# Designing a minibinder for an ascorbate-specific EIIA protein

A histidine sits in a loop of the binding site on the ascorbate-specific PTS system EIIA component from an unclassified Candidatus Arthromitus. The site also includes tyrosines, polar loop residues and a hydrophobic helix face bordered by glutamates.

Target sequence: MILVLKKILDKSYYSFHESFDDWREAIKASYVPFLKNGIVNDFYVDAVIKSVEEYGPYIVLMKDIAMPHSNVNEDWCKETSIAFMKVKKPVIFDPNDSEKQARLFFSLSIRDNEEHIKNLQGLMEVLENEELVSELLEADNEQEFRKIVDKYK

Starting binder: SKEHEDRFNARNAKIIIKDLKRNIKQVKRKLKNGEAPAKFLLKEVREIKNMIDLLLKAEFPGTREVLVELQKKADKLEKAVEVVYAEEQ

The predicted pose of the binder on its target:
Amino acid sequence: MILVLKKILDKSYYSFHESFDDWREAIKASYVPFLKNGIVNDFYVDAVIKSVEEYGPYIVLMKDIAMPHSNVNEDWCKETSIAFMKVKKPVIFDPNDSEKQARLFFSLSIRDNEEHIKNLQGLMEVLENEELVSELLEADNEQEFRKIVDKYK
Amino acid sequence: SKEHEDRFNARNAKIIIKDLKRNIKQVKRKLKNGEAPAKFLLKEVREIKNMIDLLLKAEFPGTREVLVELQKKADKLEKAVEVVYAEEQ
């Protein structure tokens, strides 16, 4: 059972999009489930974007996969959680580096360090499963995502 | 397996350690430039220290020396932020 994906599904912390011309808009979109549920505020999302602007796209873990995150203060974030976003066409973070693009976004809210370590462990279980990642890359809606989560239960 | 779990945990530690280095730099910049109230920066640095403590307790292979160095940097930064916090009171 890959518990991190089931939690995302059960909490409805997911979204699906066709494309984004601007990676900043992609990051904002990936946090919408958290914004809608009061998990983070706009300052939290702005802090993630500013961090990427300052330090480059460190959030791109590998080609196709980004993990937006920032360790901001507790006042802007109410819980430690993960949201999932799939974009059909790659979001480009650096036009001069083809490795800096992503279609899967695992956006983090971080309030508690122990929970964050556990969530990261769960996410890495997903990412090391090449078949699962391949299926997530082909999922374009909730129903397809649900089938994947049920299959790896 | 323990070998698989150890590799898995080492990869997680590497990601978190890179984040800690960047977060320390971010707090330093914000403090220097007055970009945020010291109250919030103090909370941020204390969370950085807490994560460093957790990683030190976990004893992930190959991480002790870098974490001890980060701990010293975070302690120094906390003291600097505390001075500014006291001035803002």

The 89-residue binder used two helices at the interface. Helix 1 ran from target Met124 and Leu120, past the histidine, His69, to Tyr55, while helix 2 met target Asp75, Asn113 and Ile117.

Each mutation was made in the best binder so far, called the baseline. All structures, and all verdicts on whether binding rose, fell or held, came from computation rather than measurement.

## 1. Glu44Asp

Binder Glu44, on helix 2, only grazed target Asn71. Shortening it to aspartate was predicted to be neutral, and the baseline stayed. Asp44 kept the charge and brushed target Val72, while binder Gln26 switched its hydrogen bond from target Ser51 to Asn71. The extra length appeared dispensable.

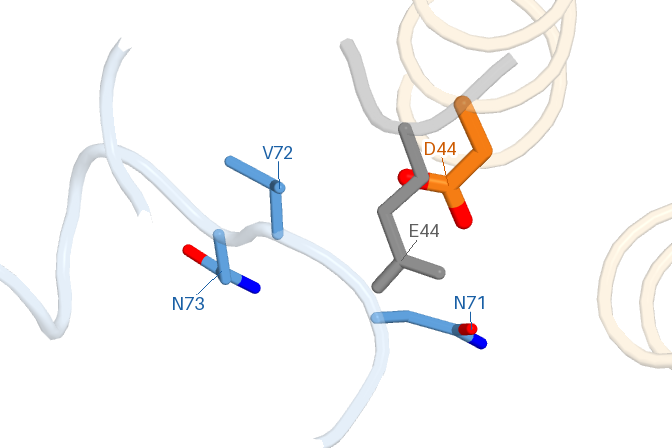
Glu44Asp, with the old side chain in gray, the new one in orange, and target Asn71, Val72 and Asn73 in blue. Only one of the repeated predictions is pictured each time, with dashes for its possible hydrogen bonds; the text goes by what most predictions agree on, which may be fewer bonds.

## 2. Met51Glu

Met51 of binder helix 2 lay against target Asn113 and Ile117. The glutamate mutant ranked far worse and could not be placed reliably on the target. Burying a charge beside an isoleucine was probably costly.

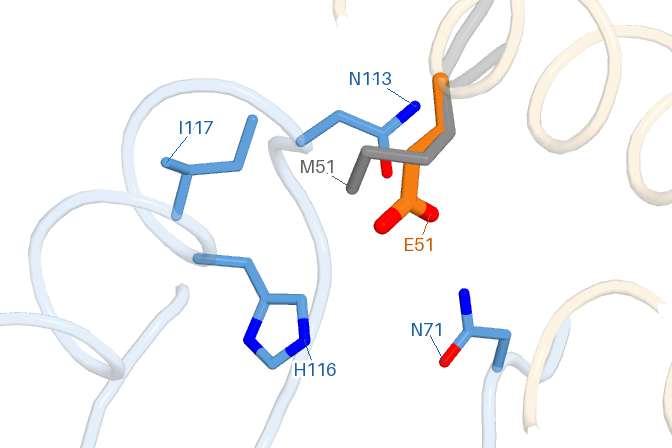
Met51Glu, laid onto the baseline pose, with target Asn113, His116 and Ile117.

## 3. Asn23Gln

On helix 1, binder Asn23 rested against target Asn71. Glutamine ranked about the same and was not retained. It added a hydrogen bond to that asparagine, but losses elsewhere, including the salt bridge from binder Arg11 to target Glu128, may have offset the gain.

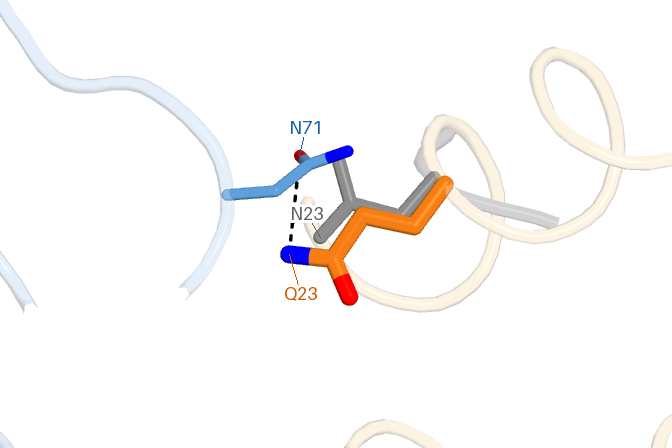
Asn23Gln beside target Asn71.

## 4. Leu54Val

Binder Leu54, on helix 2, touched target Asn113 and Glu114. Valine made a poorer predicted binder. It kept only the Glu114 contact, suggesting that the shorter, branched side chain lacked the reach to cover this patch.

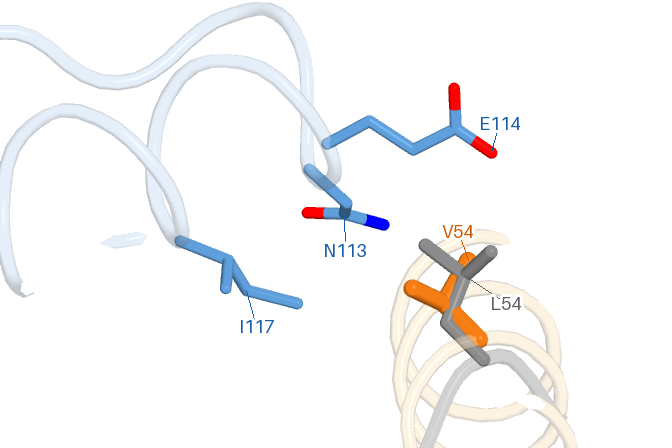
Leu54Val with target Asn113, Glu114 and Ile117.

## 5. Arg22Leu

Arg22 of binder helix 1 lay against target Tyr55 and Tyr58. Replacing it with leucine was predicted to be deleterious. Both tyrosines stayed in contact, but binder Arg11 and Lys43 lost their salt bridges to target Glu128 and Asp75. The aromatic rings may have favored arginine's flat, positively charged tip.

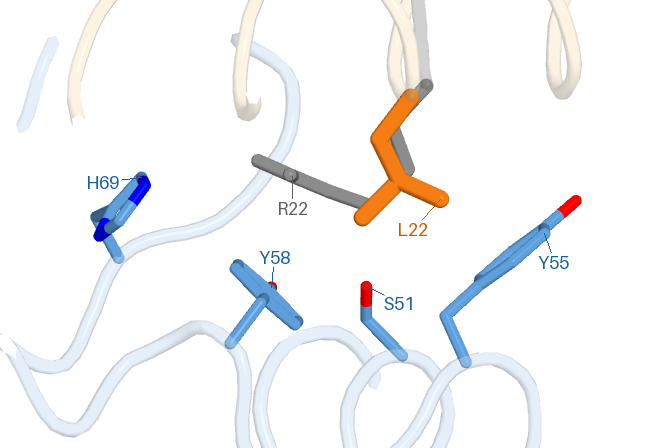
Arg22Leu near target Tyr55, Tyr58 and His69.

## 6. Arg22Met

Methionine, longer and more flexible than leucine, next replaced the arginine beside the target tyrosines. This mutant ranked worse. It too touched both rings, this time with no salt bridges lost, which strengthened the inference that hydrophobic contact alone could not replace arginine.

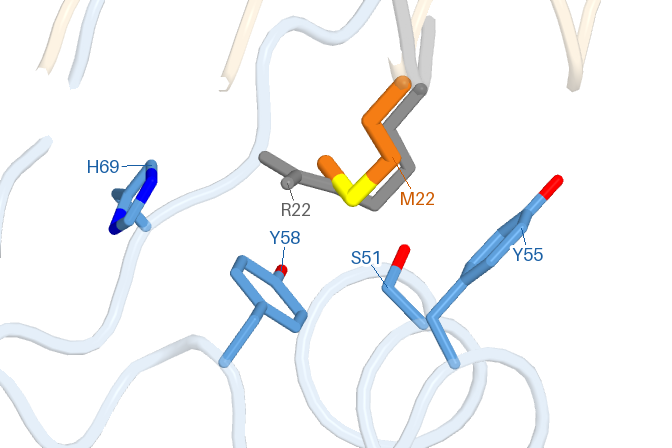
Arg22Met near target Tyr55, Tyr58 and His69.

## 7. Gln26Leu

Binder Gln26, on helix 1, hydrogen-bonded to target Ser51 and leaned on Tyr55. The leucine mutant was expected to be a weaker binder. It preserved the tyrosine contact, so the missing hydrogen bond was the likely cost.

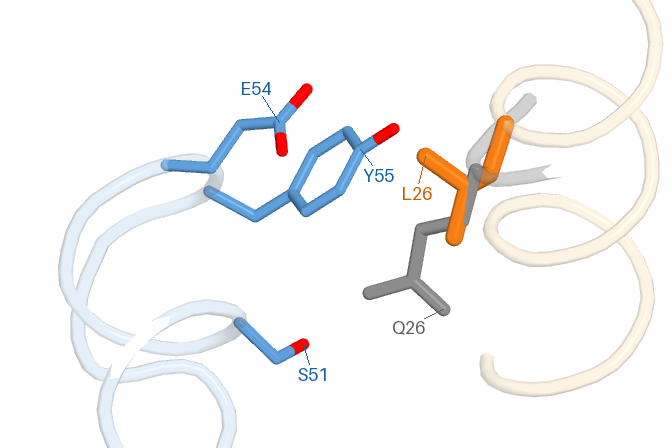
Gln26Leu with target Ser51, Glu54 and Tyr55.

## 8. Glu44Asn

Asparagine removed the charge from binder Glu44, at the fringe of target Asn71. The result was a far poorer predicted binder, with no dependable binding geometry. Since the similarly sized aspartate had been tolerated, the negative charge seemed to matter.

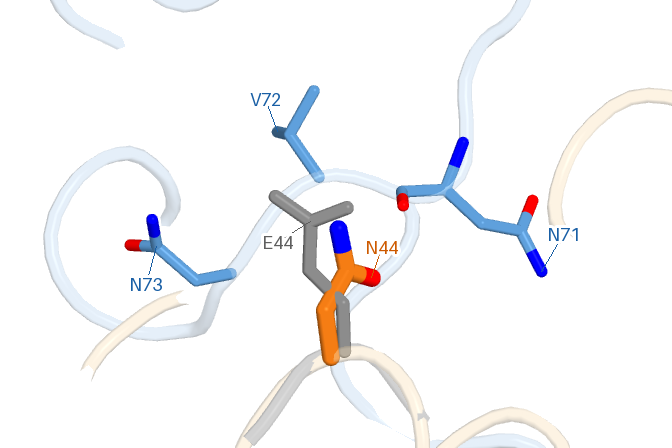
Glu44Asn, superimposed on the baseline pose, with target Asn71, Val72 and Asn73.

## 9. Glu44Ser

Serine put a small hydroxyl side chain where binder Glu44 had skimmed target Asn71. The mutation was predicted to be strongly deleterious. No convincing complex emerged, again suggesting that polarity could not stand in for charge.

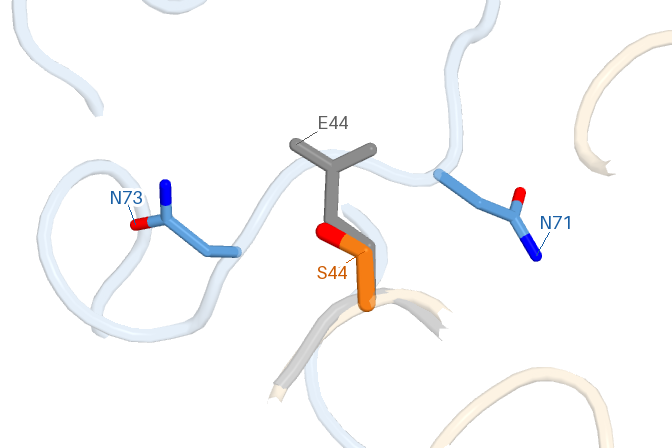
Glu44Ser, laid onto the baseline pose, with target Asn71 and Asn73.

## 10. Glu44Arg

Arginine reversed the charge of binder Glu44 near target Asn71. This mutant ranked far worse, and its placement was uncertain. Of the residues tried here, only the acids were tolerated, a preference that their faint target contacts did not explain.

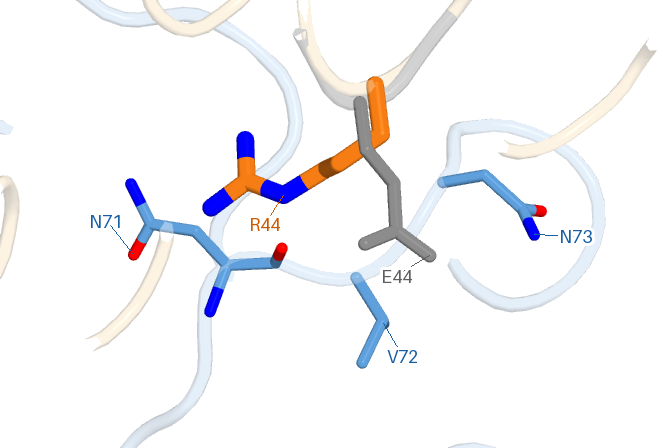
Glu44Arg, overlaid on the baseline pose, with target Asn71, Val72 and Asn73.

## 11. Phe60Trp

Phe60, in a binder loop, made no consistent contact with the target. The tryptophan mutant was a far better predicted binder and became the baseline. Trp60 reached target Ile117, and binder Glu47 gained contact with target Val72. The larger ring probably extended the hydrophobic cover that binder Met51 already gave the isoleucine.

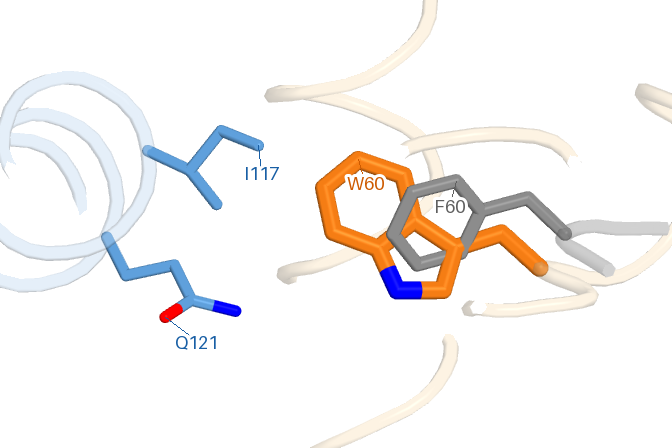
Phe60Trp with target Ile117 and Gln121.

## 12. Asp19Tyr

In the Trp60 baseline, Asp19 of binder helix 1 touched and hydrogen-bonded to target His69. Tyrosine ranked worse. The binder adopted a different pose, with Tyr19 against target Met124. The bulky ring presumably could not reproduce the compact polar pairing with histidine.

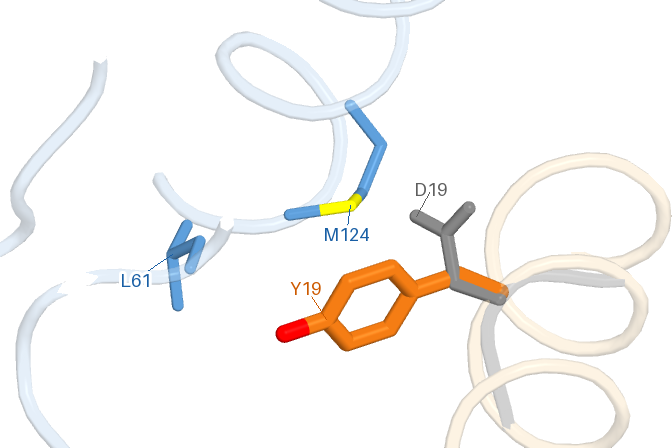
Asp19Tyr, with the old binder laid onto the new pose, near target Leu61 and Met124.

## 13. Leu55Glu

Binder Leu55, on helix 2, made only glancing contact with target Ile117. With glutamate there, the design was expected to be a much weaker binder, and no trustworthy pose was found. The charge may have disturbed the hydrophobic patch or the binder's own packing.

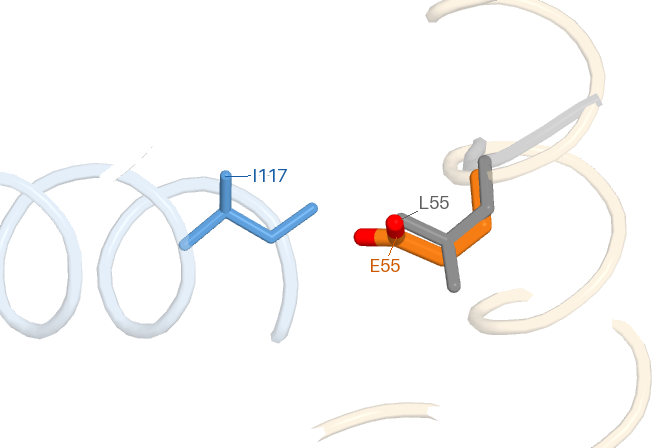
Leu55Glu, superimposed on the baseline pose, beside target Ile117.

## 14. Lys43Tyr

Lys43 of binder helix 2 formed salt bridges with target Glu74 and Asp75 in this baseline. Tyrosine was predicted to be deleterious. The pose shifted, and Tyr43 met target Tyr55 and Tyr58 instead. Aromatic contact apparently did not repay the loss of charge pairing.

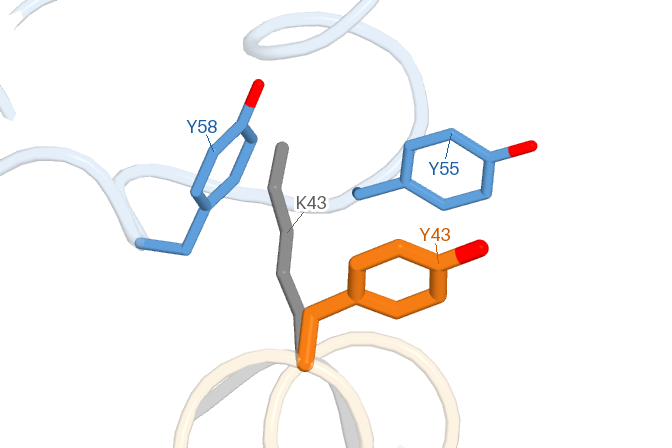
Lys43Tyr, with the old binder laid onto the new pose, near target Tyr55 and Tyr58.

## 15. Gln26His

Histidine offered a polar ring where binder Gln26 bridged target Ser51 and Tyr55. The mutant was a poorer predicted binder. His26 hydrogen-bonded to the tyrosine rather than the serine, and binder Arg29 lost its packing against target Glu54. Taken with the leucine result, this suggested that glutamine's flexible amide suited the local geometry.

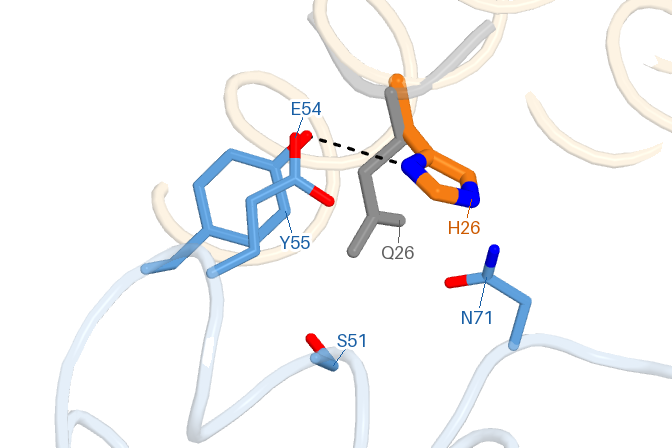
Gln26His with target Ser51, Glu54, Tyr55 and Asn71.

## 16. Asn23Arg

In this baseline, binder Asn23 both touched and hydrogen-bonded to target Asn71. Arginine ranked far worse, leaving the complex poorly defined. Because glutamine had been tolerated earlier, arginine's charge or still greater size was the likely problem.

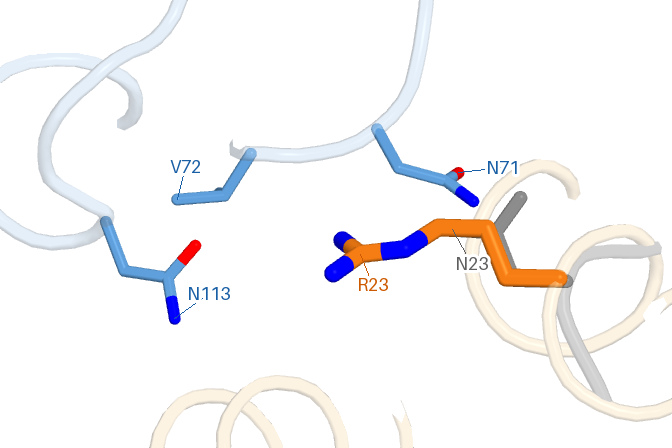
Asn23Arg, overlaid on the baseline pose, with target Asn71, Val72 and Asn113.

## 17. Phe8Ile

Binder Phe8, early in helix 1, lay against target Glu125 and Glu128 in this baseline. Isoleucine was predicted to be beneficial and was carried forward with Trp60. Ile8 kept those contacts and added target Gln121 and Met124. Binder His4 also gained a hydrogen bond to target Glu125, and binder Arg7 a salt bridge to target Glu128. The smaller side chain may have let this end of the helix settle closer.

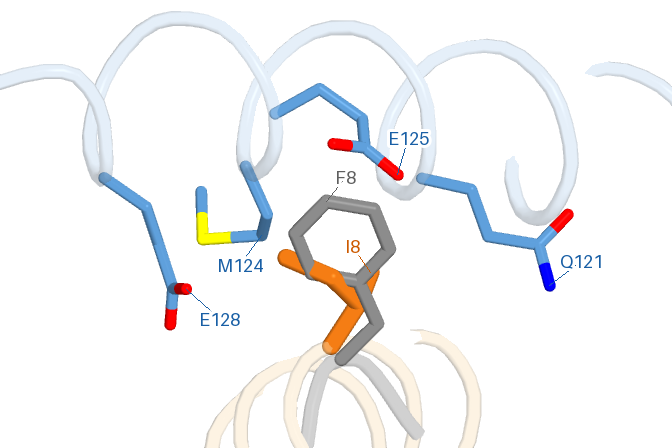
Phe8Ile with target Gln121, Met124, Glu125 and Glu128.

## 18. Asn12Val

One helical turn along, binder Asn12 touched target Leu120 and Gln121. The valine mutant ranked better and became the baseline. Val12 retained both contacts and added target Met124, although binder Glu47 lost touch with target Val72. A nonpolar side chain probably suited this largely hydrophobic surface better than an amide, which must shed water on burial.

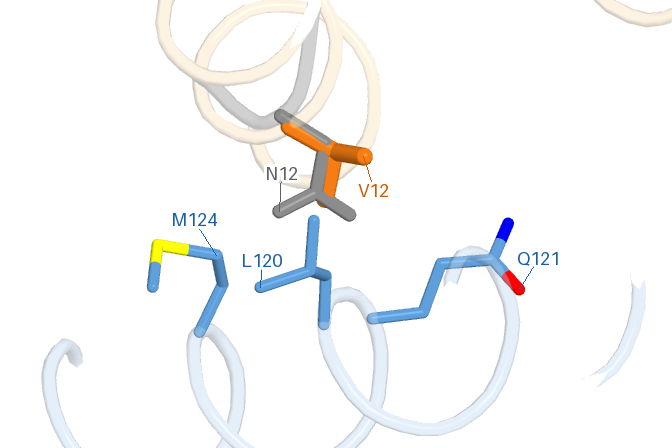
Asn12Val with target Leu120, Gln121 and Met124.

## What the target wants from a binder

The best design combined Phe60Trp, Phe8Ile and Asn12Val. It ranked far better than the start, and its interface was predicted with confidence.

Final binder: SKEHEDRINARVAKIIIKDLKRNIKQVKRKLKNGEAPAKFLLKEVREIKNMIDLLLKAEWPGTREVLVELQKKADKLEKAVEVVYAEEQ

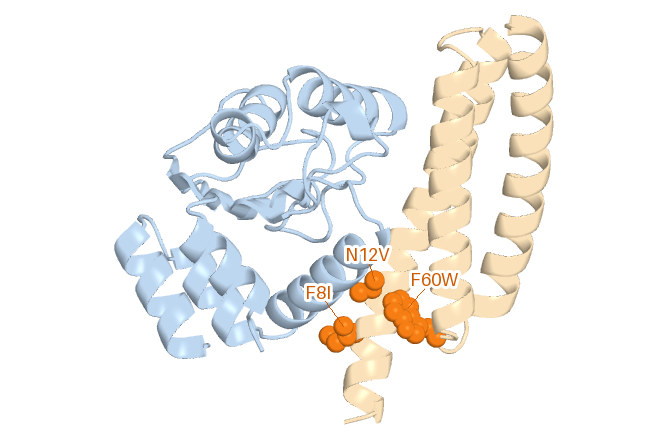
The final complex, with the target in pale blue, the binder in pale orange and the side chains that differ from the start as orange spheres.

The predictions favored hydrophobic cover of the target helix bearing Ile117, Leu120 and Met124. Binder Ile8 and Val12 supplied compact branched side chains alongside Ile15 and Ile16, while Met51, Leu54 and the large Trp60 ring gathered around target Ile117.

Elsewhere they favored matched polar partners: binder Asp19 for target His69, Arg22 for the target tyrosines, an amide at binder position 23 for target Asn71, Gln26 for target Ser51, and Lys43 for target Glu74. An acid was preferred at binder position 44 despite its marginal contact.

The largest predicted penalties came from glutamate at binder positions 51 or 55, arginine at 23, and loss of the acid at 44. The predictions also argued against shortening binder Leu54, or trading the polar side chains at 19, 22, 26 and 43 for hydrophobic or aromatic ones.